Scientist: The target is an mRNA interferase, an enzyme that cleaves messenger RNA, and the binder is a nanobody, numbered sequentially rather than by an antibody scheme.

Target: MPEYKRGDVWLANLNPVTGSEQGRTRPVIIIQNEIANEYSPVVIIAAMTTTVGSQKYPTEVHVSAPEGGLRRDSVILLNQIRTIDKKRLIERWGRLSPKTMKKLDEALKISLGLVPL

Starting nanobody: QVQLVESGGGLVQAGGSLRLSCAASRSIFRRADIGWYRQAPGKQRELVADISTRGSTVYADSVKGRFTIARDNAKNTAYLQMNSLKPEDTAVYYCNALKYGPSIEPLWGQGTQVTVSS

The two are predicted to dock like this:
């Protein structure tokens, strides 16, 4: 049985889509609490991108390869969170460090309006 | 059937060197980043090194300065030079091709055993 833990980096299939649309398979970060990770059929994730803009936003967390099993320097987008079925998770690449997860937690609080900018 | 073939593993004493090879078909190799992963018994598979199609390299902290990844596009082969080997480097080493496209698709080799004795 796969283990799903907060801070795990997974390759996820964000497909299927309706009709002729093609989805995308990309890395995501599990941000869901561990009770839900164990018992829920779904998981809450944050999207990642290798496209780095010129501006640094408080809802973004930069991660250097090879942390988390990433092969390219990446940005976690805490303003782009989704709930997805666990069936969409293809393979685990690794886990983010506790230091990175602390930065992620702060960015998530900002994104959700739980703390001021 | 097997699209990636690893070779070069074996038994070596601590401080020694090995060179792993990963051969692929031309169609796979030309469009893929090539990575090496390792998995010790009872542990999760971990990324060791990666080389992009453009030649950019990434290394795990535990192997920096000791391991060097290279690719030979003419021979459709990637190499992992492993120097100053330690017992903790003992693992099955897997080659992985990460093919780019609308969706990311990993392809795994069968693995080659590396054993470092003290």
């Amino acid at each position: 049985m796969p283990e799903y833990k907060r801070g795990d980096v997974w390759l996820a299939n964000l497909n299927p889509v309706t009709g002729s649309e093609q989805g995308r398979t990309r890395p995501v970060i599990i941000i869901q609490n561990e009770i839900a990770n164990e018992y829920s059929p779904v998981v809450i994730i944050a999207a990642m991108t290798t496209t780095v803009g010129s501006q640094k936003y408080p809802t973004e967390v930069h991660v250097s390869a090879p942390e988390g099993g990433l092969r390219r320097d990446s940005v976690i987008l805490l303003n782009q969170i989704r709930t997805i079925d666990k069936k969409r998770l293809i393979e685990r690449w690794g886990r983010l460090s506790p230091k990175t997860m602390k930065k992620l937690d702060e960015a998530l609080k900002i994104s959700l309006g739980l703390v001021p900018l | 059937q097997v699209q990636l073939v690893e070779s070069g593993g074996g038994l070596v004493q601590a401080g020694g060197s090995l060179r792993l090879s990963c051969a692929a078909s031309r169609s796979i190799f030309r469009r893929a980043d090539i990575g090496w992963y390792r998995q010790a018994p009872g542990k999760q598979r971990e990324l060791v090194a990666d080389i992009s199609t453009r030649g950019s390299t990434v290394y795990a902290d535990s192997v920096k300065g000791r391991f060097t990844i290279a690719r030979d596009n003419a021979k459709n082969t990637a190499y992992l030079q492993m120097n100053s080997l330690k017992p903790e480097d003992t693992a099955v080493y897997y080659c992985n091709a990460l093919k780019y496209g609308p969706s990311i698709e990993p392809l795994w080799g069968q693995g080659t055993q590396v054993t470092v004795s003290s």

What is the site like?

Colleague: It spans strands and loops. The target's R71 and R72 face the binder's D50 and D33, with binder N96 and L98 also against R71. The binder's CDR3 loop reaches target T25, L11 and W93, while its framework meets target E91 and R92. All structures and outcomes here are computed by prediction, not measured.

Scientist: Is S52Y+S103H likely to hurt the interaction?

Colleague: Yes, it likely hurts badly, and no reliable pose emerges. In CDR3, S103 hydrogen-bonds to the backbone of target G23 and T25, while S52 in CDR2 has no stable contact. Either new ring might crowd the interface. The starting design remains the current lead.

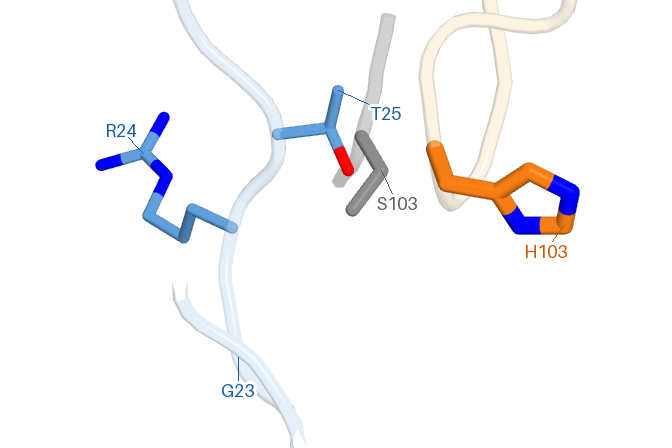
S103H on the earlier pose near target G23, R24 and T25, with the old side chain gray, the new one orange and target residues blue. Throughout, dashed lines are the polar contacts of just the one model drawn; the text goes by what most predictions agree on, which may be fewer bonds.

Scientist: How does G101E+P102S compare with the current lead?

Colleague: It probably outperforms it, and both swaps carry forward. G101 had no stable contact, and P102 only grazed the target. Now E101 forms a salt bridge with target R26, and both new residues pair their backbones with target T25. Serine has the backbone NH that proline lacks, which plausibly helps, though the credit is shared.

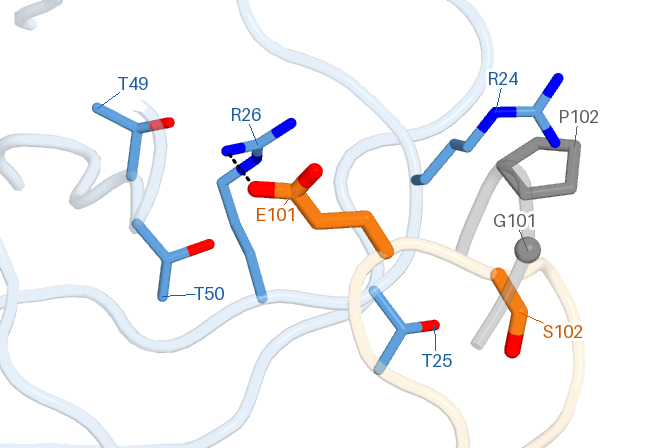
G101E+P102S near target T25 and R26, with the old binder laid onto the new pose.

Scientist: Does G35L+Y59K strengthen, weaken or preserve binding?

Colleague: It weakens it greatly, by this estimate, leaving no credible pose. G35 in CDR1 only brushes target R71, and Y59 in CDR2 brushes target P66. Glycine may leave room that leucine fills, but losing the tyrosine could also matter.

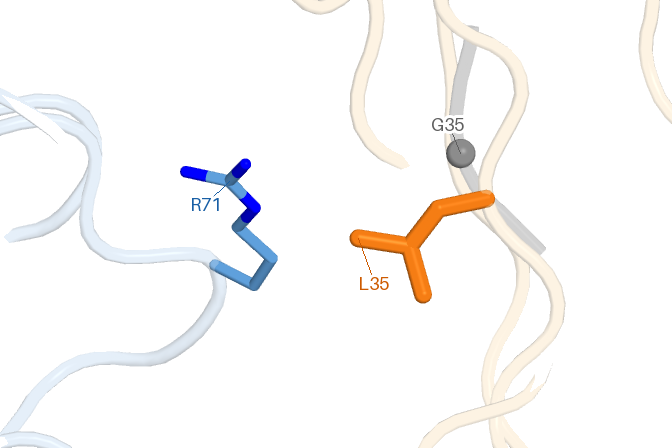
G35L beside target R71.

Scientist: After G35R+L98V, does binding go down?

Colleague: Yes, predicted binding falls sharply, with no dependable pose. Arginine would put bulk and positive charge near target R71. Valine is also shorter than L98, which rests against target R71 and W93. Either could be responsible.

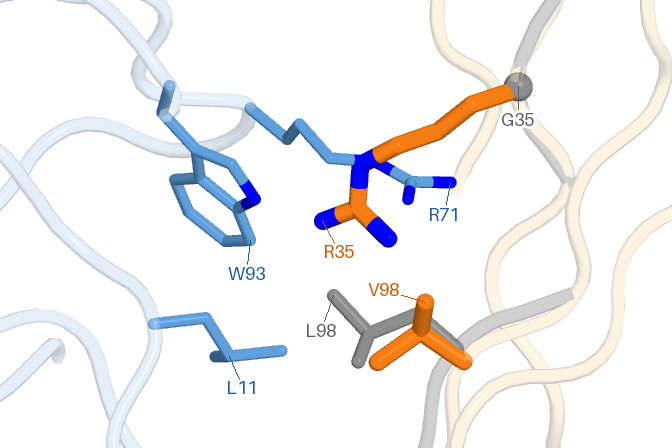
G35R+L98V on the earlier pose, near target L11, R71 and W93.

Scientist: Does the N96K+E105D variant hold on more tightly?

Colleague: Seemingly not; its modelled grip loosens. N96 hydrogen-bonds to target R71, whereas K96 gains a salt bridge with target E91 but sits near R71's like charge. Position 105 trades packing on target I90 for a hydrogen bond to target N13, and binder V58 leaves target A65 and P66. The gains apparently don't cover the losses.

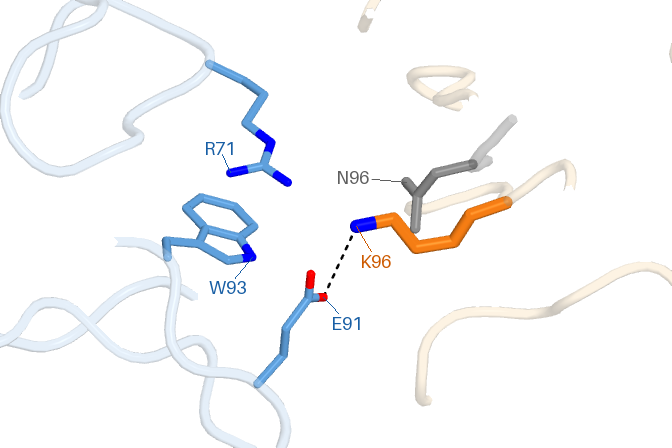
N96K among target R71, E91 and W93.

Scientist: Is I34L+L98I likely to hurt?

Colleague: Yes, it likely does. Position 34 only skims target R71 with either residue. I98 keeps leucine's contacts with target R71 and W93 and adds target L11, so the contacts don't explain the decline.

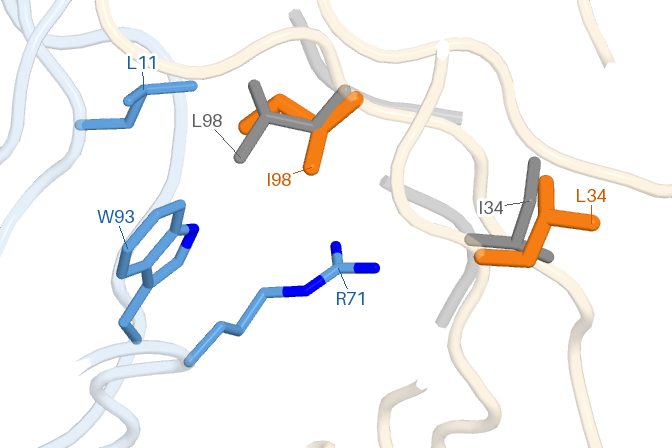
L98I+I34L near target L11, R71 and W93.

Scientist: How does D33S+S102K measure up?

Colleague: It probably underperforms the current lead. K102 keeps serine's backbone bonds to target T25, and S33 hydrogen-bonds to target R72, which D33 by now only grazes. Both swaps make the binder more positive near an arginine-rich surface, a possible cost.

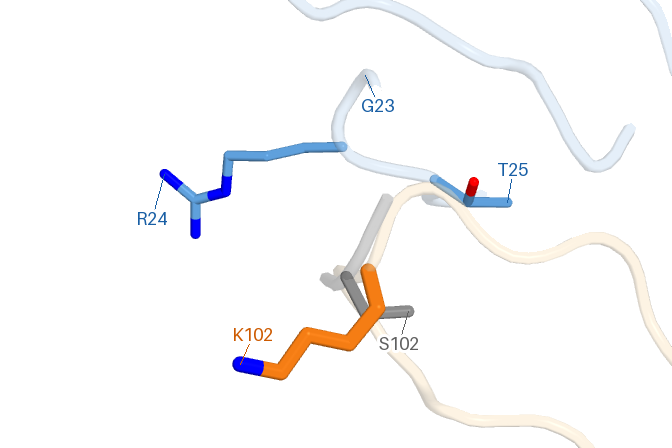
S102K near target G23, R24 and T25.

Scientist: What is your estimate for D33S+E101D?

Colleague: It weakens binding, by this estimate. Position 33 stays at the fringe of target R71 and R72. D101 lies against target R24, losing E101's salt bridge with target R26 and backbone pairing with T25. Aspartate may be too short, although D33S appears in both of these weaker variants.

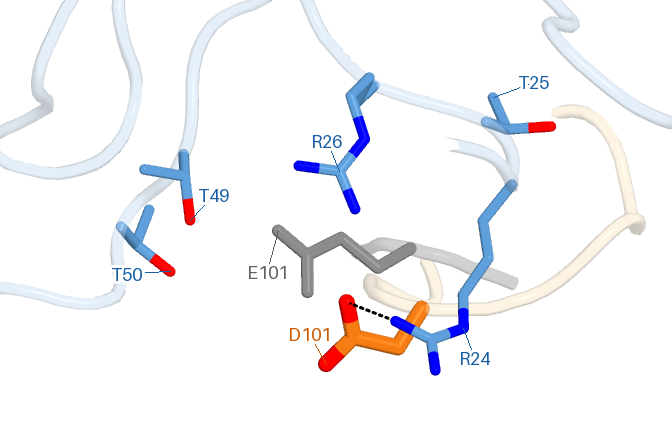
E101D near target R24, T25 and R26.

Scientist: Does binding drop with K99R+S103N?

Colleague: No, it is predicted to rise, and this becomes the current lead. Position 99 has no lasting contact before or after. S103 had come to touch the target only lightly, while N103 hydrogen-bonds to target N15. The longer amide offers a plausible explanation, but a contribution from R99 can't be excluded.

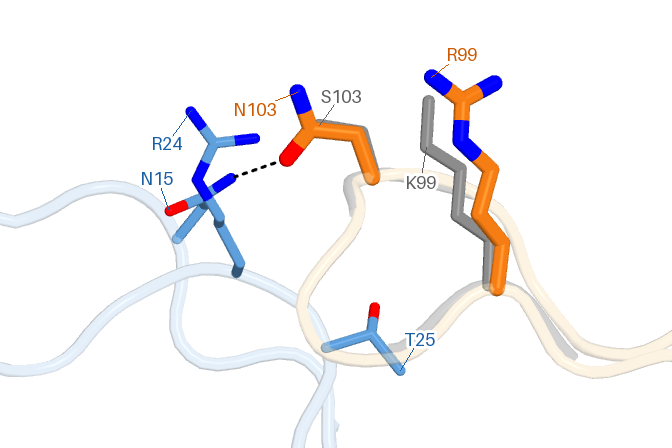
S103N+K99R near target N15, R24 and T25.

Scientist: Does N96D+S102Q give a tighter hold?

Colleague: Seemingly not; the predicted hold is far looser. D96 turns the hydrogen bond with target R71 into a salt bridge, but sits near the like charge of target E91. Between these opposite charges, neutral asparagine may suit better than either lysine or aspartate. Meanwhile, Q102 and its neighbor E101 both lose their backbone pairing with target T25.

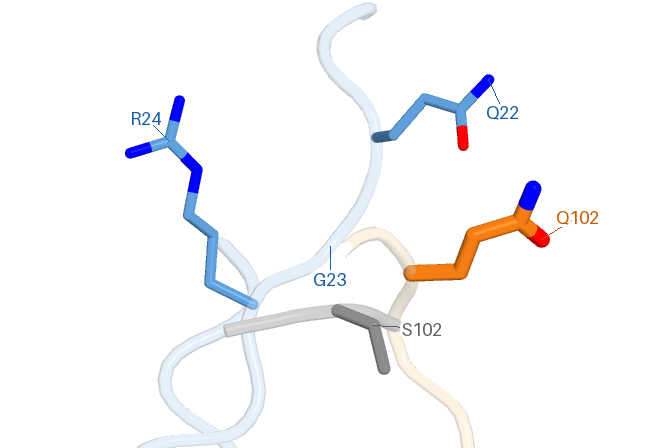
S102Q near target Q22, G23 and R24.

Scientist: Would Y100M+S102P harm the interaction?

Colleague: Yes, it likely does serious harm. Y100 lies against target P27, T50, R72 and W93, and methionine keeps only R72. P102 loses the bonds to target T25, and E101 loses both T25 and its salt bridge with target R26. That fits proline disrupting the backbone pairing, though the swaps aren't separated.

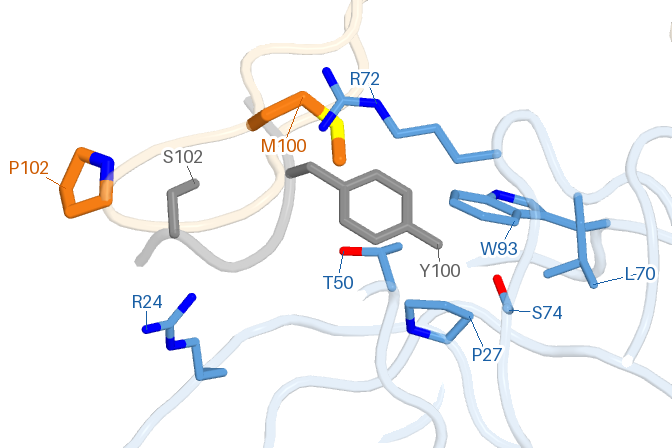
Y100M+S102P near target R24, P27, T50, R72 and W93.

Scientist: How does Y100L+I104T compare?

Colleague: It probably outperforms the current lead and takes its place. Like methionine, L100 keeps only target R72, so tyrosine's broad contact looks dispensable. T104 makes a backbone hydrogen bond to target T25, which I104 only grazed. Binder D50 also gains a salt bridge with target R72, E101 a hydrogen bond to target T50, and P106 a contact with target I90. The pair may let the loop settle better.

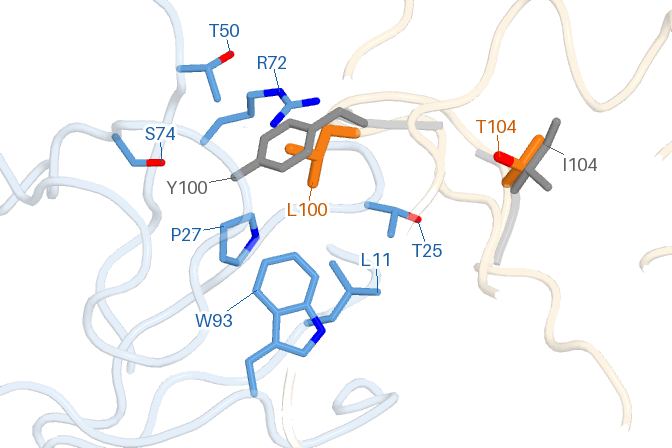
Y100L+I104T near target T25, P27, T50, R72 and W93.

Scientist: Does S52G+E105G strengthen, weaken or preserve binding?

Colleague: It roughly preserves it, by this estimate, and the current lead stays. Position 52 just brushes target R72 either way. G105 gives up contact with target I90, while binder L98 picks up target L11. Neither original side chain seems essential.

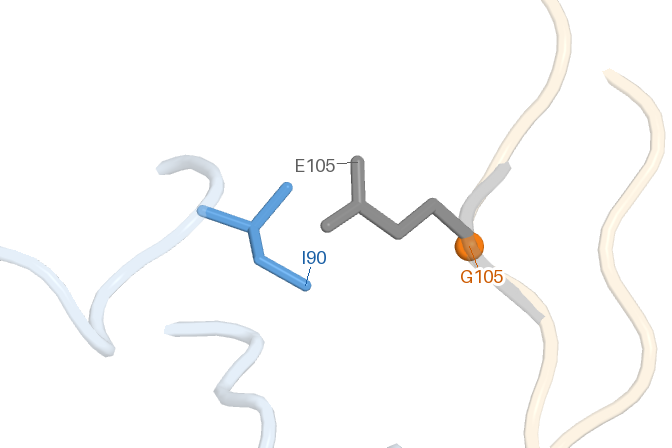
E105G beside target I90.

Scientist: Does binding go down after A32V+I34V?

Colleague: No, it is predicted to stay about level, so neither swap is kept. These CDR1 positions contribute little directly: 32 has no stable contact and 34 only skims target R71, before and after. Binder L100 shifts from target R72 to W93, and L98 adds target L11, with no evident net benefit.

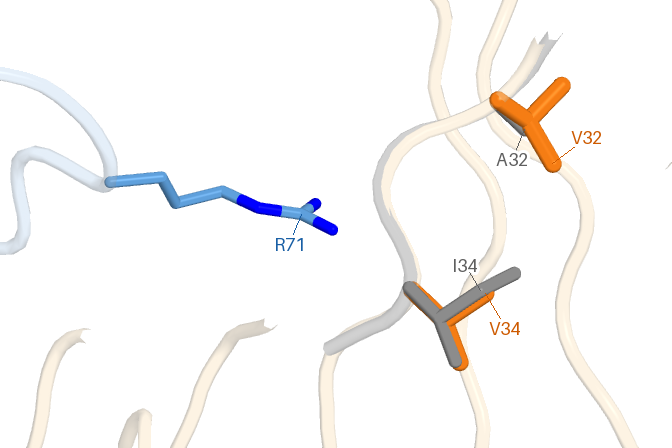
I34V+A32V near target R71.

Scientist: Does Y59D+L98D grip more tightly?

Colleague: Seemingly not; the modelled grip is far weaker, and no trustworthy pose remains. Aspartate might look a good partner for target R71, but it removes the nonpolar surface L98 lays against R71 and target W93. Y59 hardly reaches target P66, yet both variants replacing it lose their pose, so it may matter too.

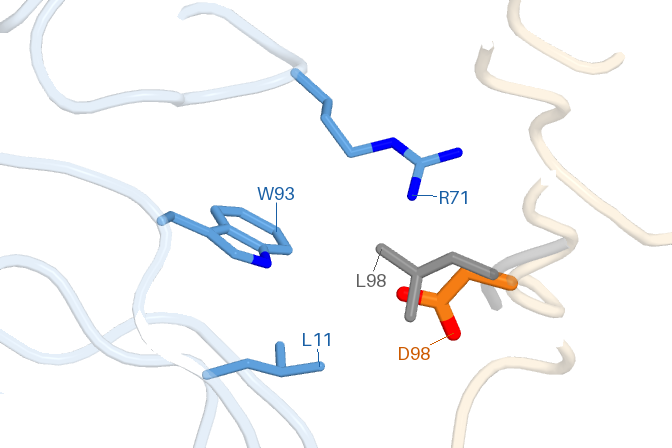
L98D on the earlier pose, near target L11, R71 and W93.

Scientist: Is D50W+S52R likely to hurt?

Colleague: Yes, it likely hurts severely, with no convincing pose. D50 in CDR2 forms salt bridges with target R71 and R72, which tryptophan cannot. Arginine replaces a serine at the edge of target R72, adding like charge. Both changes plausibly work against these arginines.

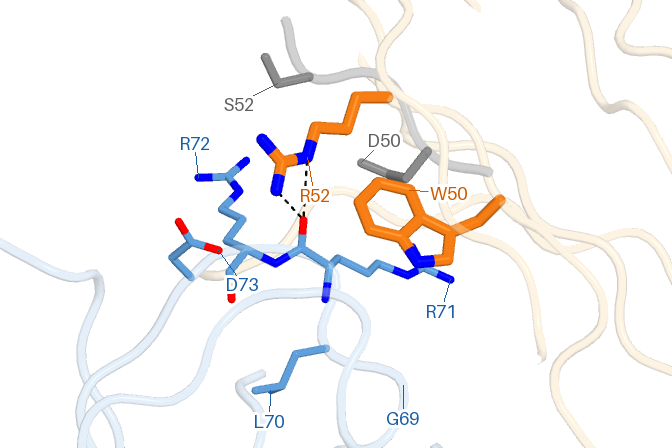
D50W+S52R by the target loop from G69 to D73.

Scientist: How does G35V+N103S fare against the current lead?

Colleague: It probably underperforms by a wide margin, without a reliable pose. Serine replaces the asparagine that bonds to target N15, but earlier leads hold their pose with S103. That points toward G35V, near target R71. Every larger residue tried there accompanies a lost pose, suggesting little room.

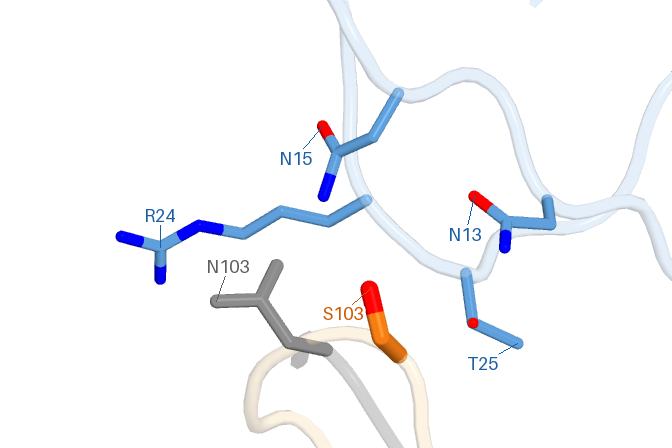
N103S on the earlier pose, near target N13, N15, R24 and T25.

Scientist: What do you estimate for S56D+N103L?

Colleague: It weakens binding, by this estimate. Position 56 in CDR2 only brushes target R72, even as aspartate. Leucine is about asparagine's size, but its side chain cannot hydrogen-bond to target N15, and that loss may explain the decline.

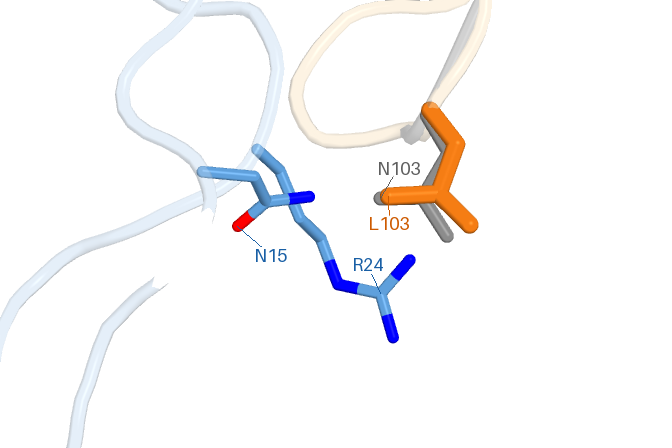
N103L near target N15 and R24.

Scientist: Does S56T+S102V bring binding down?

Colleague: Yes, predicted binding goes down. T56 loses serine's faint touch on target R72. V102 loses the backbone bonds to target T25, and E101 comes away from T25 and R26. New hydrogen bonds from binder Y37 to target R71 and from N103 to T25 apparently don't compensate. Valine's branching may disturb the loop.

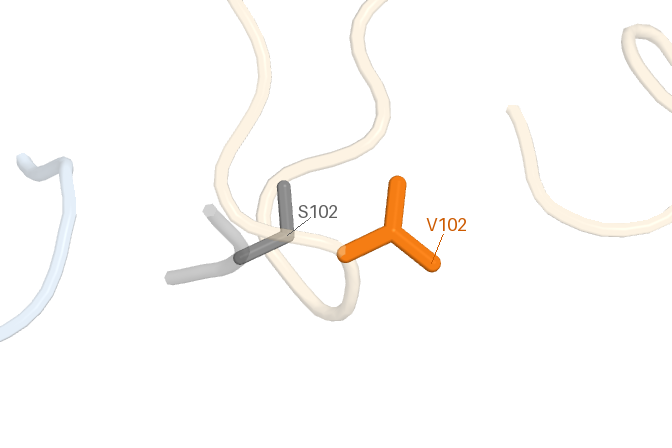
S102V with the old binder laid onto the new pose, and no target residue close enough to draw.

Scientist: Which design is best overall?

Colleague: The one carrying K99R+Y100L+G101E+P102S+S103N+I104T, all in CDR3. It is predicted to bind far better than the start, with a confidently modelled interface.

Final nanobody: QVQLVESGGGLVQAGGSLRLSCAASRSIFRRADIGWYRQAPGKQRELVADISTRGSTVYADSVKGRFTIARDNAKNTAYLQMNSLKPEDTAVYYCNALRLESNTEPLWGQGTQVTVSS

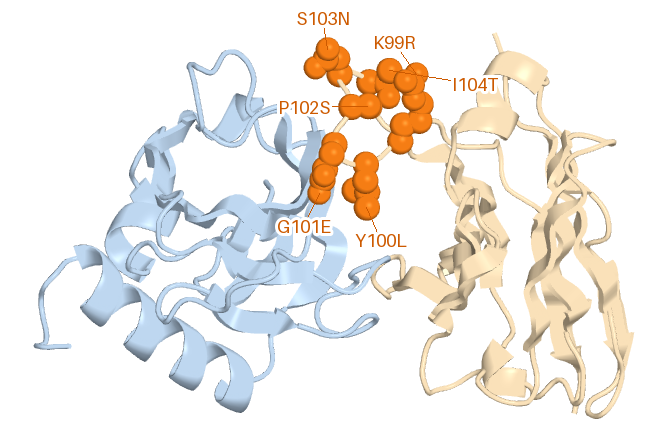
The final complex, with the target pale blue, the binder pale orange and side chains that differ from the start as orange spheres.

Scientist: So what does this target want from a binder?

Colleague: The predictions favor acidic residues at binder positions 33 and 50 facing target R71 and R72, a neutral amide at 96 between target R71 and E91, and leucine at 98 against R71 and W93. Framework Q44 and W108 add hydrogen bonds to target R92 and E91.

They also favor a CDR3 whose backbone pairs with target T25. That goes with glutamate at 101 reaching target R26, T49 and T50, serine at 102, asparagine at 103 for target N15, and leucine at 100 alongside threonine at 104.

They disfavor anything larger than glycine at 35, bulk at 52, charge at 96, replacing D50, Y59 or L98, and proline, valine or glutamine at 102. Since the swaps all come in pairs, each single-position preference remains an inference.